# Side-chain changes in a nanobody designed against a bacterial plasmid stabilization protein

Target, a bacterial plasmid stabilization protein: MKIVWTDEALADIEWIVEQVAEYASPESAYRYLEEFEKIVELASHFPKMGKLGQVKGTRELYPIKGKYRIVYHQPSENILEVITVVMARKLYP

Starting nanobody (VHH): QVQLVESGGGMVQPGGSLRLSCAASGFTFLLFAMSWVRRAPGKGPEWVSTINKYGNTTSYADSVKGRFTISRDNAKNTLYLQMNSLKPEDTALYYCTAELDLGPGTDTGGRLYWGQGTQVTVSS

The site combines a helical surface with a strand bearing target Lys2, Ile3 and Trp5. On the target's helices, Leu10, Ile13, Val17, Tyr30 and Leu33 form a largely hydrophobic patch beside acidic Glu14, Glu18 and Glu37. The binder's CDR1 and CDR2 loops meet the helices, while CDR3 also pairs with the strand. Numbering is sequential along each chain and follows no antibody scheme.

All structures and outcomes are computed, and none has been confirmed by experiment. Each variant is built on and compared with the template, the best design so far. Changes are always in the binder.

## Arg111Ile

Arg111 in CDR3 forms salt bridges with target Asp7 and Glu14 and rests against Leu10. Versus the template, the Arg111Ile variant is predicted to be the weaker binder. It has no reliable pose, but a neutral isoleucine cannot form salt bridges, which may explain the loss.

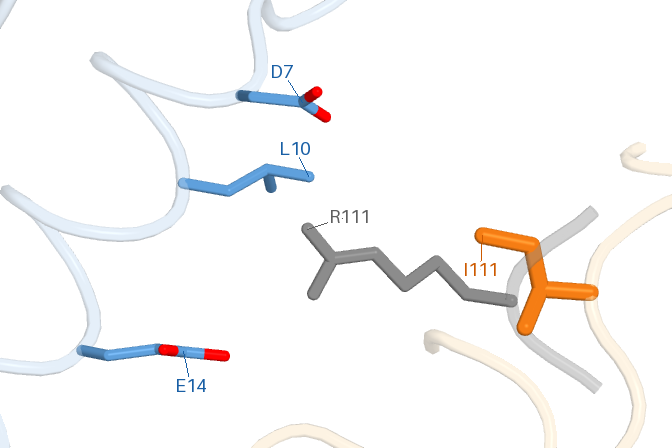
Arg111Ile laid onto the template's pose, with the old side chain gray, the new one orange and target Asp7, Leu10 and Glu14 blue. In every panel, a dashed line is a polar contact in that particular model; some don't hold up in repeat predictions, and the text doesn't count them.

## Leu102Thr and Arg111Lys

Leu102 in CDR3, which lies against target Trp5, changes together with the salt-bridging Arg111. In the prediction, the pair appears to compromise binding severely. The contacts are uncertain. Lysine keeps the charge, so lost hydrophobic surface at 102 or lost arginine geometry could be responsible.

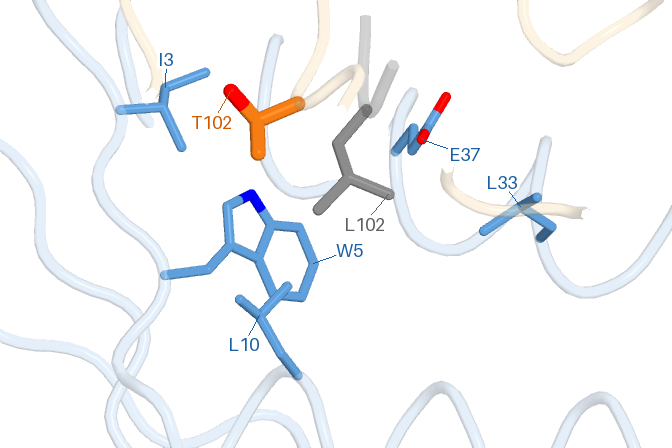
Leu102Thr with target Ile3, Trp5, Leu10, Leu33 and Glu37.

## Thr28Ala, Leu31Arg, Gly103Lys and Pro104Asn

In CDR1, Thr28 touches target Glu14 and hydrogen-bonds to Glu18, while Leu31 contacts target Ile13, Glu14 and Leu33. In CDR3, Gly103 grazes target Glu37 and Pro104 meets target Glu41. This variant loses much of its predicted affinity. No dependable pose emerges, and placing arginine on the hydrophobic patch is only one possible cause.

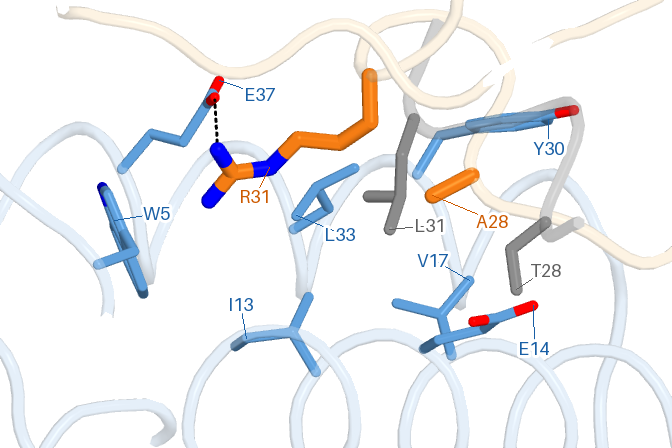
Leu31Arg and Thr28Ala with target Ile13, Glu14, Val17 and Leu33.

## Gly103Pro

Gly103, at the edge of contact with target Glu37, changes alone. The modelled result is far poorer binding. The pose is unresolved, but proline restricts the backbone and removes an amide hydrogen, either of which might disrupt the loop.

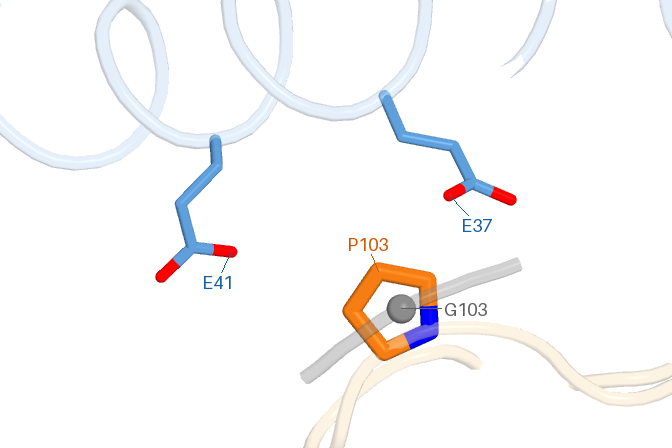
Gly103Pro with target Glu37 and Glu41.

## Leu31Trp and Tyr54Gly

Consider Leu31, on the hydrophobic patch, and Tyr54 in CDR2, which contacts target Tyr30 and hydrogen-bonds to Glu37. Replacing both leaves predicted binding about the same, and the template stays.

The pose shifts, with tryptophan spreading over target Val17, Glu18, Ala21, Ala29, Tyr30 and Leu33 and hydrogen-bonding to the Pro26 backbone. Binder Gly54 scarcely reaches the target, and Thr28 loses its contacts. Gains and losses plausibly cancel.

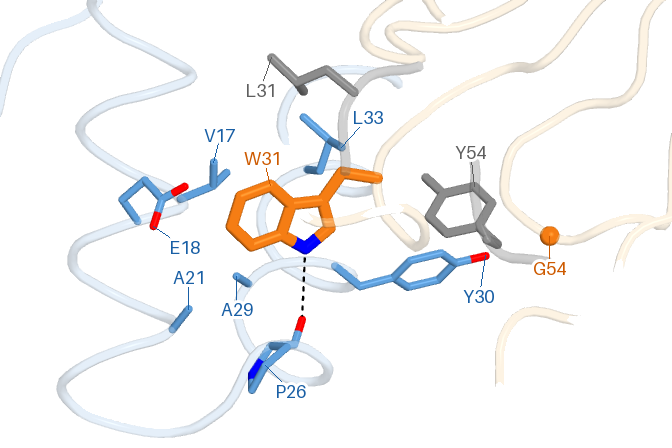
Leu31Trp and Tyr54Gly with target Val17, Ala21, Pro26, Tyr30 and Leu33.

## Leu31Tyr and Gly103Asp

Leu31 sits against target Ile13, Glu14 and Leu33, and Gly103 lies near target Glu37. Versus the template, this variant is expected to be much the weaker binder. It cannot be placed reliably. Aspartate may be repelled by Glu37, although a poorly fitting tyrosine could also contribute.

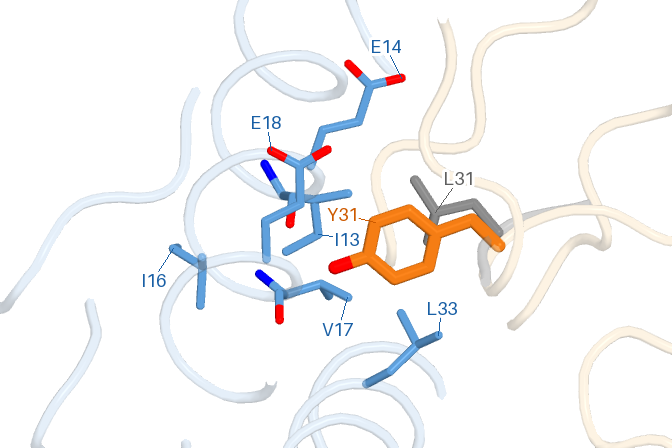
Leu31Tyr laid onto the template's pose, with target Ile13, Glu14, Val17 and Leu33.

## Pro104Ala and Thr106Leu

Pro104 rests on target Glu41, and Thr106 brushes target Ile3 and Trp5. As modelled, these changes appear to compromise binding. With the pose uncertain, a looser loop and crowding at the strand both remain possible explanations.

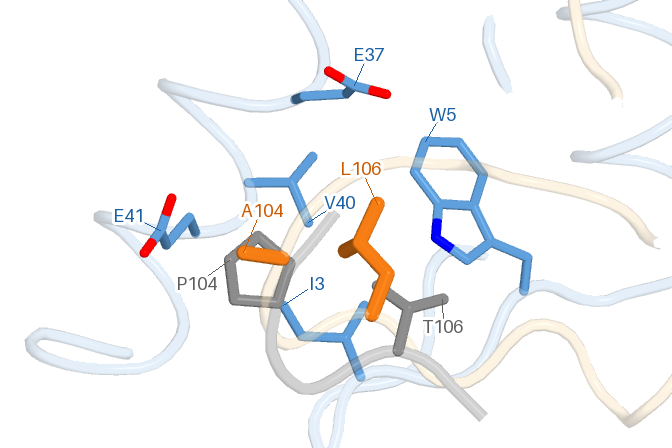
Thr106Leu and Pro104Ala with target Ile3, Trp5 and Glu41.

## Leu102Phe, Pro104Thr, Asp107Glu and Arg111Thr

Asp107 touches target Lys2 and pairs its backbone with that of Ile3. Leu102, Pro104 and Arg111 contact target Trp5, Glu41 and the Asp7–Glu14 region, respectively. The variant loses predicted affinity. It lacks a trustworthy pose, and removal of the arginine's salt bridges is a plausible contributor.

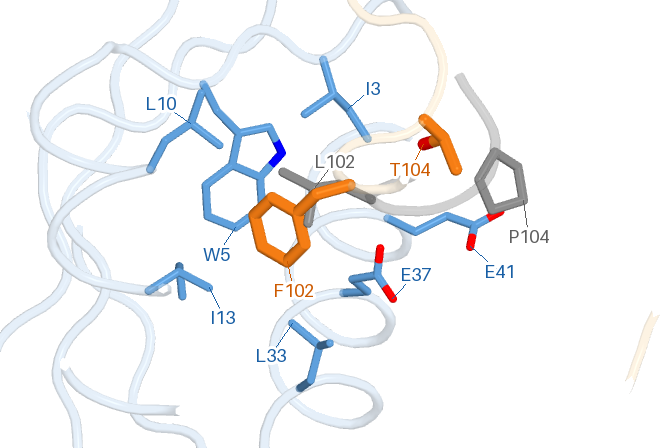
Leu102Phe and Pro104Thr with target Trp5, Ile13, Leu33 and Glu41.

## Phe32Tyr and Thr106Val

Phe32 in CDR1 has no steady target contact, and Thr106 only skims the target strand. The computed result is improved binding, and this variant becomes the template.

Val106 packs against target Ile3, while Tyr32 just reaches target Glu14. Thr28 adds packing with target Glu18, though the binder-to-target contacts Leu31–Ile13 and Tyr54–Glu37 lapse. Valine replaces threonine's hydroxyl with a methyl, which probably suits its nonpolar neighbor, but neither change is tested alone.

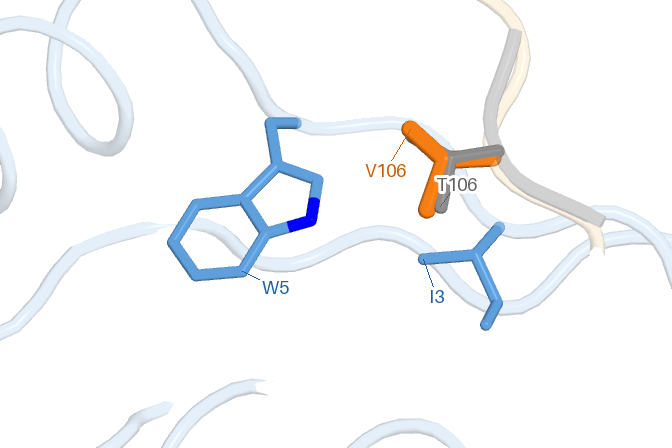
Thr106Val with target Ile3 and Trp5.

## Leu100Ile and Gly103Thr

Leu100 in CDR3 contacts target Leu10, and Gly103 borders target Glu37. Versus the template, this variant is predicted to bind more weakly.

Ile100 keeps the Leu10 contact, the Thr103 backbone hydrogen-bonds to Glu37, and CDR1 gains bonds to target Glu14. However, Thr28 loses its bond to target Glu18 and Arg111 its salt bridge to target Asp7. The β-branched side chains may distort the loop enough to outweigh the gains.

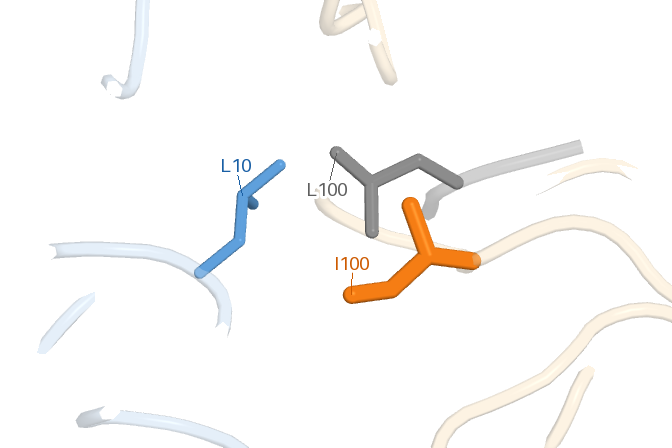
Leu100Ile with target Leu10.

## Tyr54Thr

Tyr54 lies against target Tyr30. In the prediction, Tyr54Thr appears to be neutral, and the template is retained. Threonine still contacts Tyr30, and binder Leu31 regains target Ile13, suggesting that an aromatic ring at 54 is dispensable.

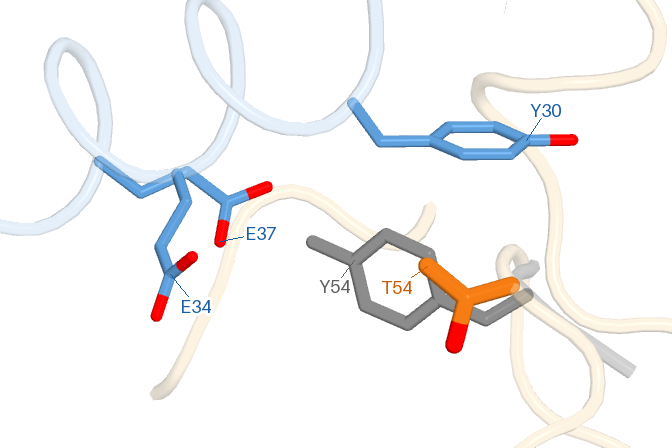
Tyr54Thr with target Tyr30, Glu34 and Glu37.

## Tyr54Thr, Asp107Glu, Thr108Ser and Leu112Asn

Tyr54 touches target Tyr30, while Asp107 forms a salt bridge with target Lys2 and a backbone bond with Ile3. Binder Thr108 and Leu112 make no lasting contact. The variant gains predicted affinity and becomes the template.

Thr54 and Glu107 preserve those interactions, and Ser108 and Asn112 stay off the target. Leu31 recovers target Ile13, whereas Leu30 leaves target Tyr30. These contacts do not explain the gain.

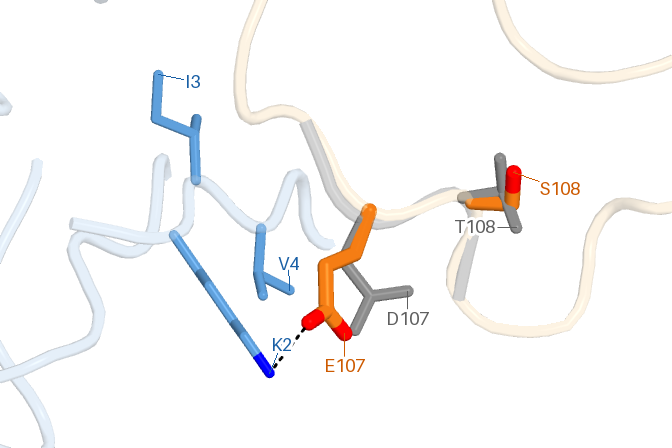
Asp107Glu and Thr108Ser with target Lys2, Ile3 and Val4.

## Leu30Phe, Leu102Lys, Gly103Arg and Pro104Ala

The original residues adjoin target Val17, Trp5, Glu37 and Glu41, respectively. The modelled result is much poorer binding. No credible pose is found. A charge in place of the leucine against Trp5 is a reasonable suspect, though its effect is not isolated.

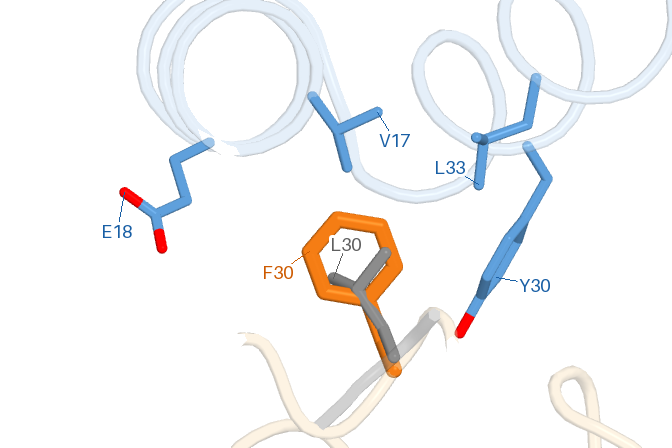
Leu30Phe laid onto the template's pose, with target Val17, Glu18, Tyr30 and Leu33.

## Thr28Ile

Consider Thr28, which touches target Glu14 and hydrogen-bonds to Glu18. Changing it to isoleucine hurts predicted binding. Ile28 still meets Glu14, and Glu107 picks up target Val4, but the bond to Glu18 disappears. The missing hydroxyl is the likely cause.

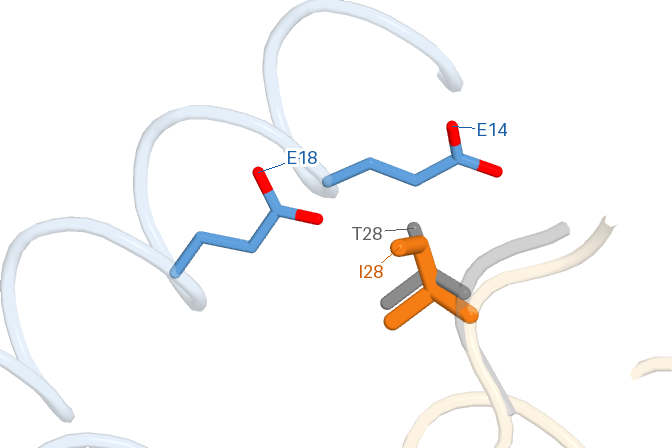
Thr28Ile with target Glu14 and Glu18.

## Leu102Asp

Leu102 packs against the ring of target Trp5. Versus the template, the Leu102Asp variant is predicted to be by far the weaker binder. Its placement is uncertain, but burying a carboxylate against this nonpolar surface would probably be costly.

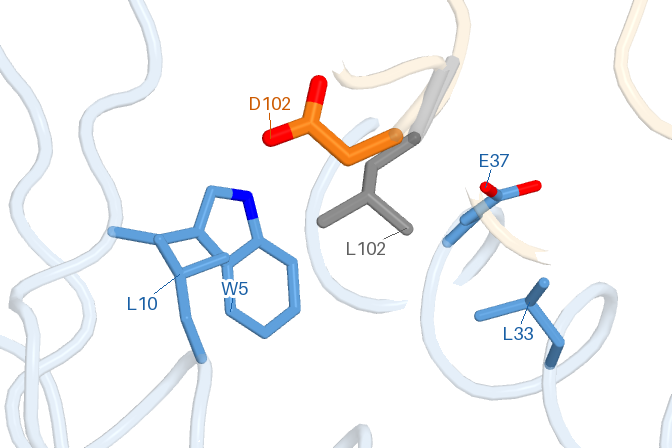
Leu102Asp with target Trp5, Leu10, Leu33 and Glu37.

## Gly105Ile and Val106Phe

Gly105 pairs its backbone with target Ile3, and Val106 contacts target Ile3 and Trp5. As computed, enlarging both appears to compromise binding heavily.

Ile105 meets target Glu37 and Glu41 but loses the backbone bond, while Phe106 covers target Ile3, Trp5 and Glu37. The binder-to-target contacts Thr28–Glu18, Leu31–Ile13 and Lys53–Glu37 are also lost. The added bulk seems to disturb strand pairing and displace the other loops.

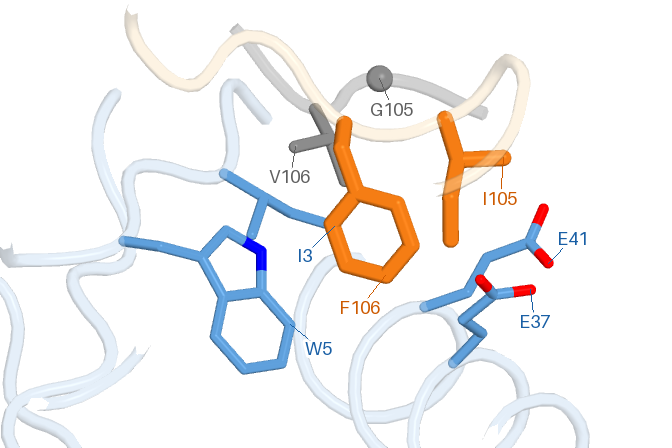
Val106Phe and Gly105Ile with target Ile3, Trp5, Glu37 and Glu41.

## Leu30Phe, Leu31Ile, Gly103Leu and Glu107Thr

Leu30 and Leu31 lie on the hydrophobic patch, Gly103 grazes target Glu37, and Glu107 pairs with target Lys2 and Ile3. The variant roughly keeps its predicted affinity and is not carried forward.

Phe30 spans target Val17, Ala21, Ala29 and Tyr30, Ile31 stays on the patch, and Leu103 contacts target Glu37 and Glu41. Broader packing may offset the loss of the salt bridges from binder Glu107 and Lys53 and the backbone bond from Gly105.

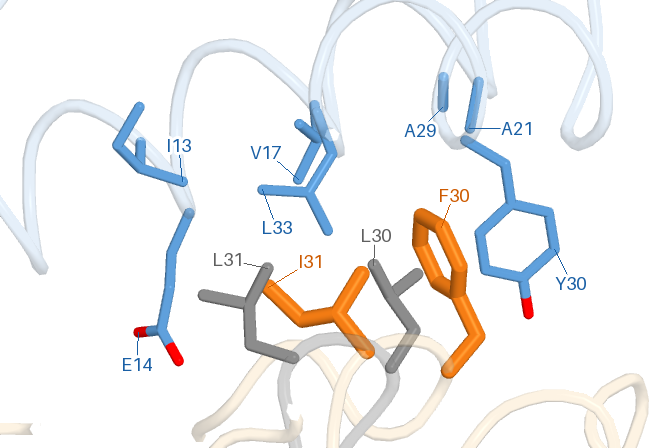
Leu31Ile and Leu30Phe with target Val17, Ala21, Ala29, Tyr30 and Leu33.

## Glu99Lys

Glu99 in CDR3 has no steady target contact. The predicted result of reversing its charge is greatly improved binding, and this variant becomes the template.

Lys99 also makes no steady contact, but the pose shifts. Thr28 moves from target Glu14 to Ala21 and Pro26 and adds a backbone hydrogen bond to Glu18. Leu30 leaves target Val17, and Leu31 leaves target Ile13. Direct contacts do not explain the gain, which may reflect a better charge match with the acidic site or a rearranged loop.

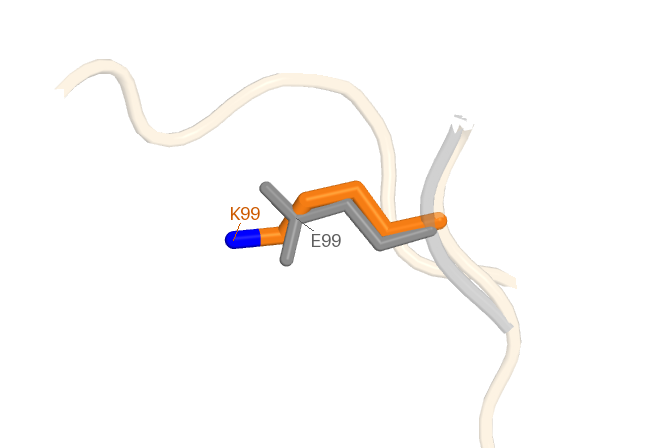
Glu99Lys with the old binder laid onto the new pose and no target residue close enough to draw.

## Thr54Tyr and Val106Thr

Consider restoring the starting residues at Thr54, which touches target Tyr30, and Val106, which touches target Ile3. Doing so hurts predicted binding.

Tyr54 keeps its contact and hydrogen-bonds to target Glu34, but binder Lys53 loses both its salt bridge to Glu34 and its packing against Tyr30. Thr106 only brushes the strand. Either the looser strand packing or the displaced lysine could account for the decline.

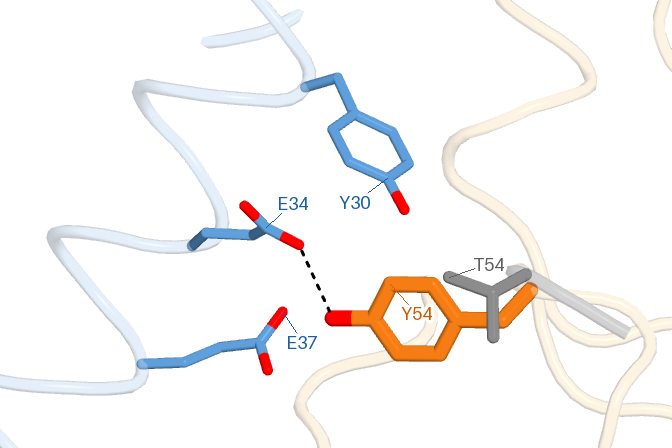
Thr54Tyr with target Tyr30, Glu34 and Glu37.

## The final design and what the target favors

The best design is the Glu99Lys variant, which also carries Phe32Tyr, Tyr54Thr, Thr106Val, Asp107Glu, Thr108Ser and Leu112Asn. Its interface is confidently modelled, and it is predicted to bind far better than the starting nanobody.

Final sequence: QVQLVESGGGMVQPGGSLRLSCAASGFTFLLYAMSWVRRAPGKGPEWVSTINKTGNTTSYADSVKGRFTISRDNAKNTLYLQMNSLKPEDTALYYCTAKLDLGPGVESGGRNYWGQGTQVTVSS

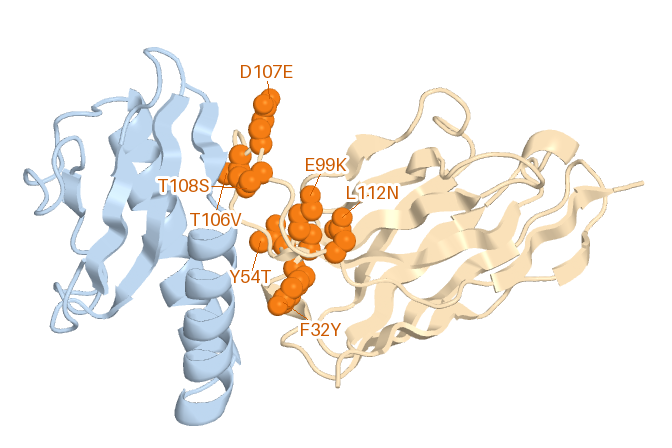
The final complex, with the target pale blue, the binder pale orange and side chains that differ from the start as orange spheres.

At the target strand, the predictions favor backbone pairing with Ile3 through binder Gly105 and Glu107, a compact nonpolar valine at 106, and an acidic side chain at 107 facing target Lys2. Hydrophobic side chains suit the adjoining patch, where Leu102 meets target Trp5 and Ile13, Leu100 meets target Leu33, and Leu31 covers target Val17, Ala29, Tyr30 and Leu33.

The target's glutamates favor hydrogen-bond donors and positive charge. Binder Thr28, Tyr32 and Tyr113 bond to target Glu14 or Glu18, and binder Lys53 bridges to target Glu34 and Glu37. Lysine is strongly preferred to glutamate at 99, even without direct contact. Arginine at 111 matters in the starting pose, although it makes no steady contact in the final one. Position 54 accepts threonine or tyrosine.

The predictions disfavor aspartate at 102, proline at 103 and loss of the hydroxyl at 28. On the less certain evidence of combined changes, they also argue against charge at 103 and added bulk at 105 and 106.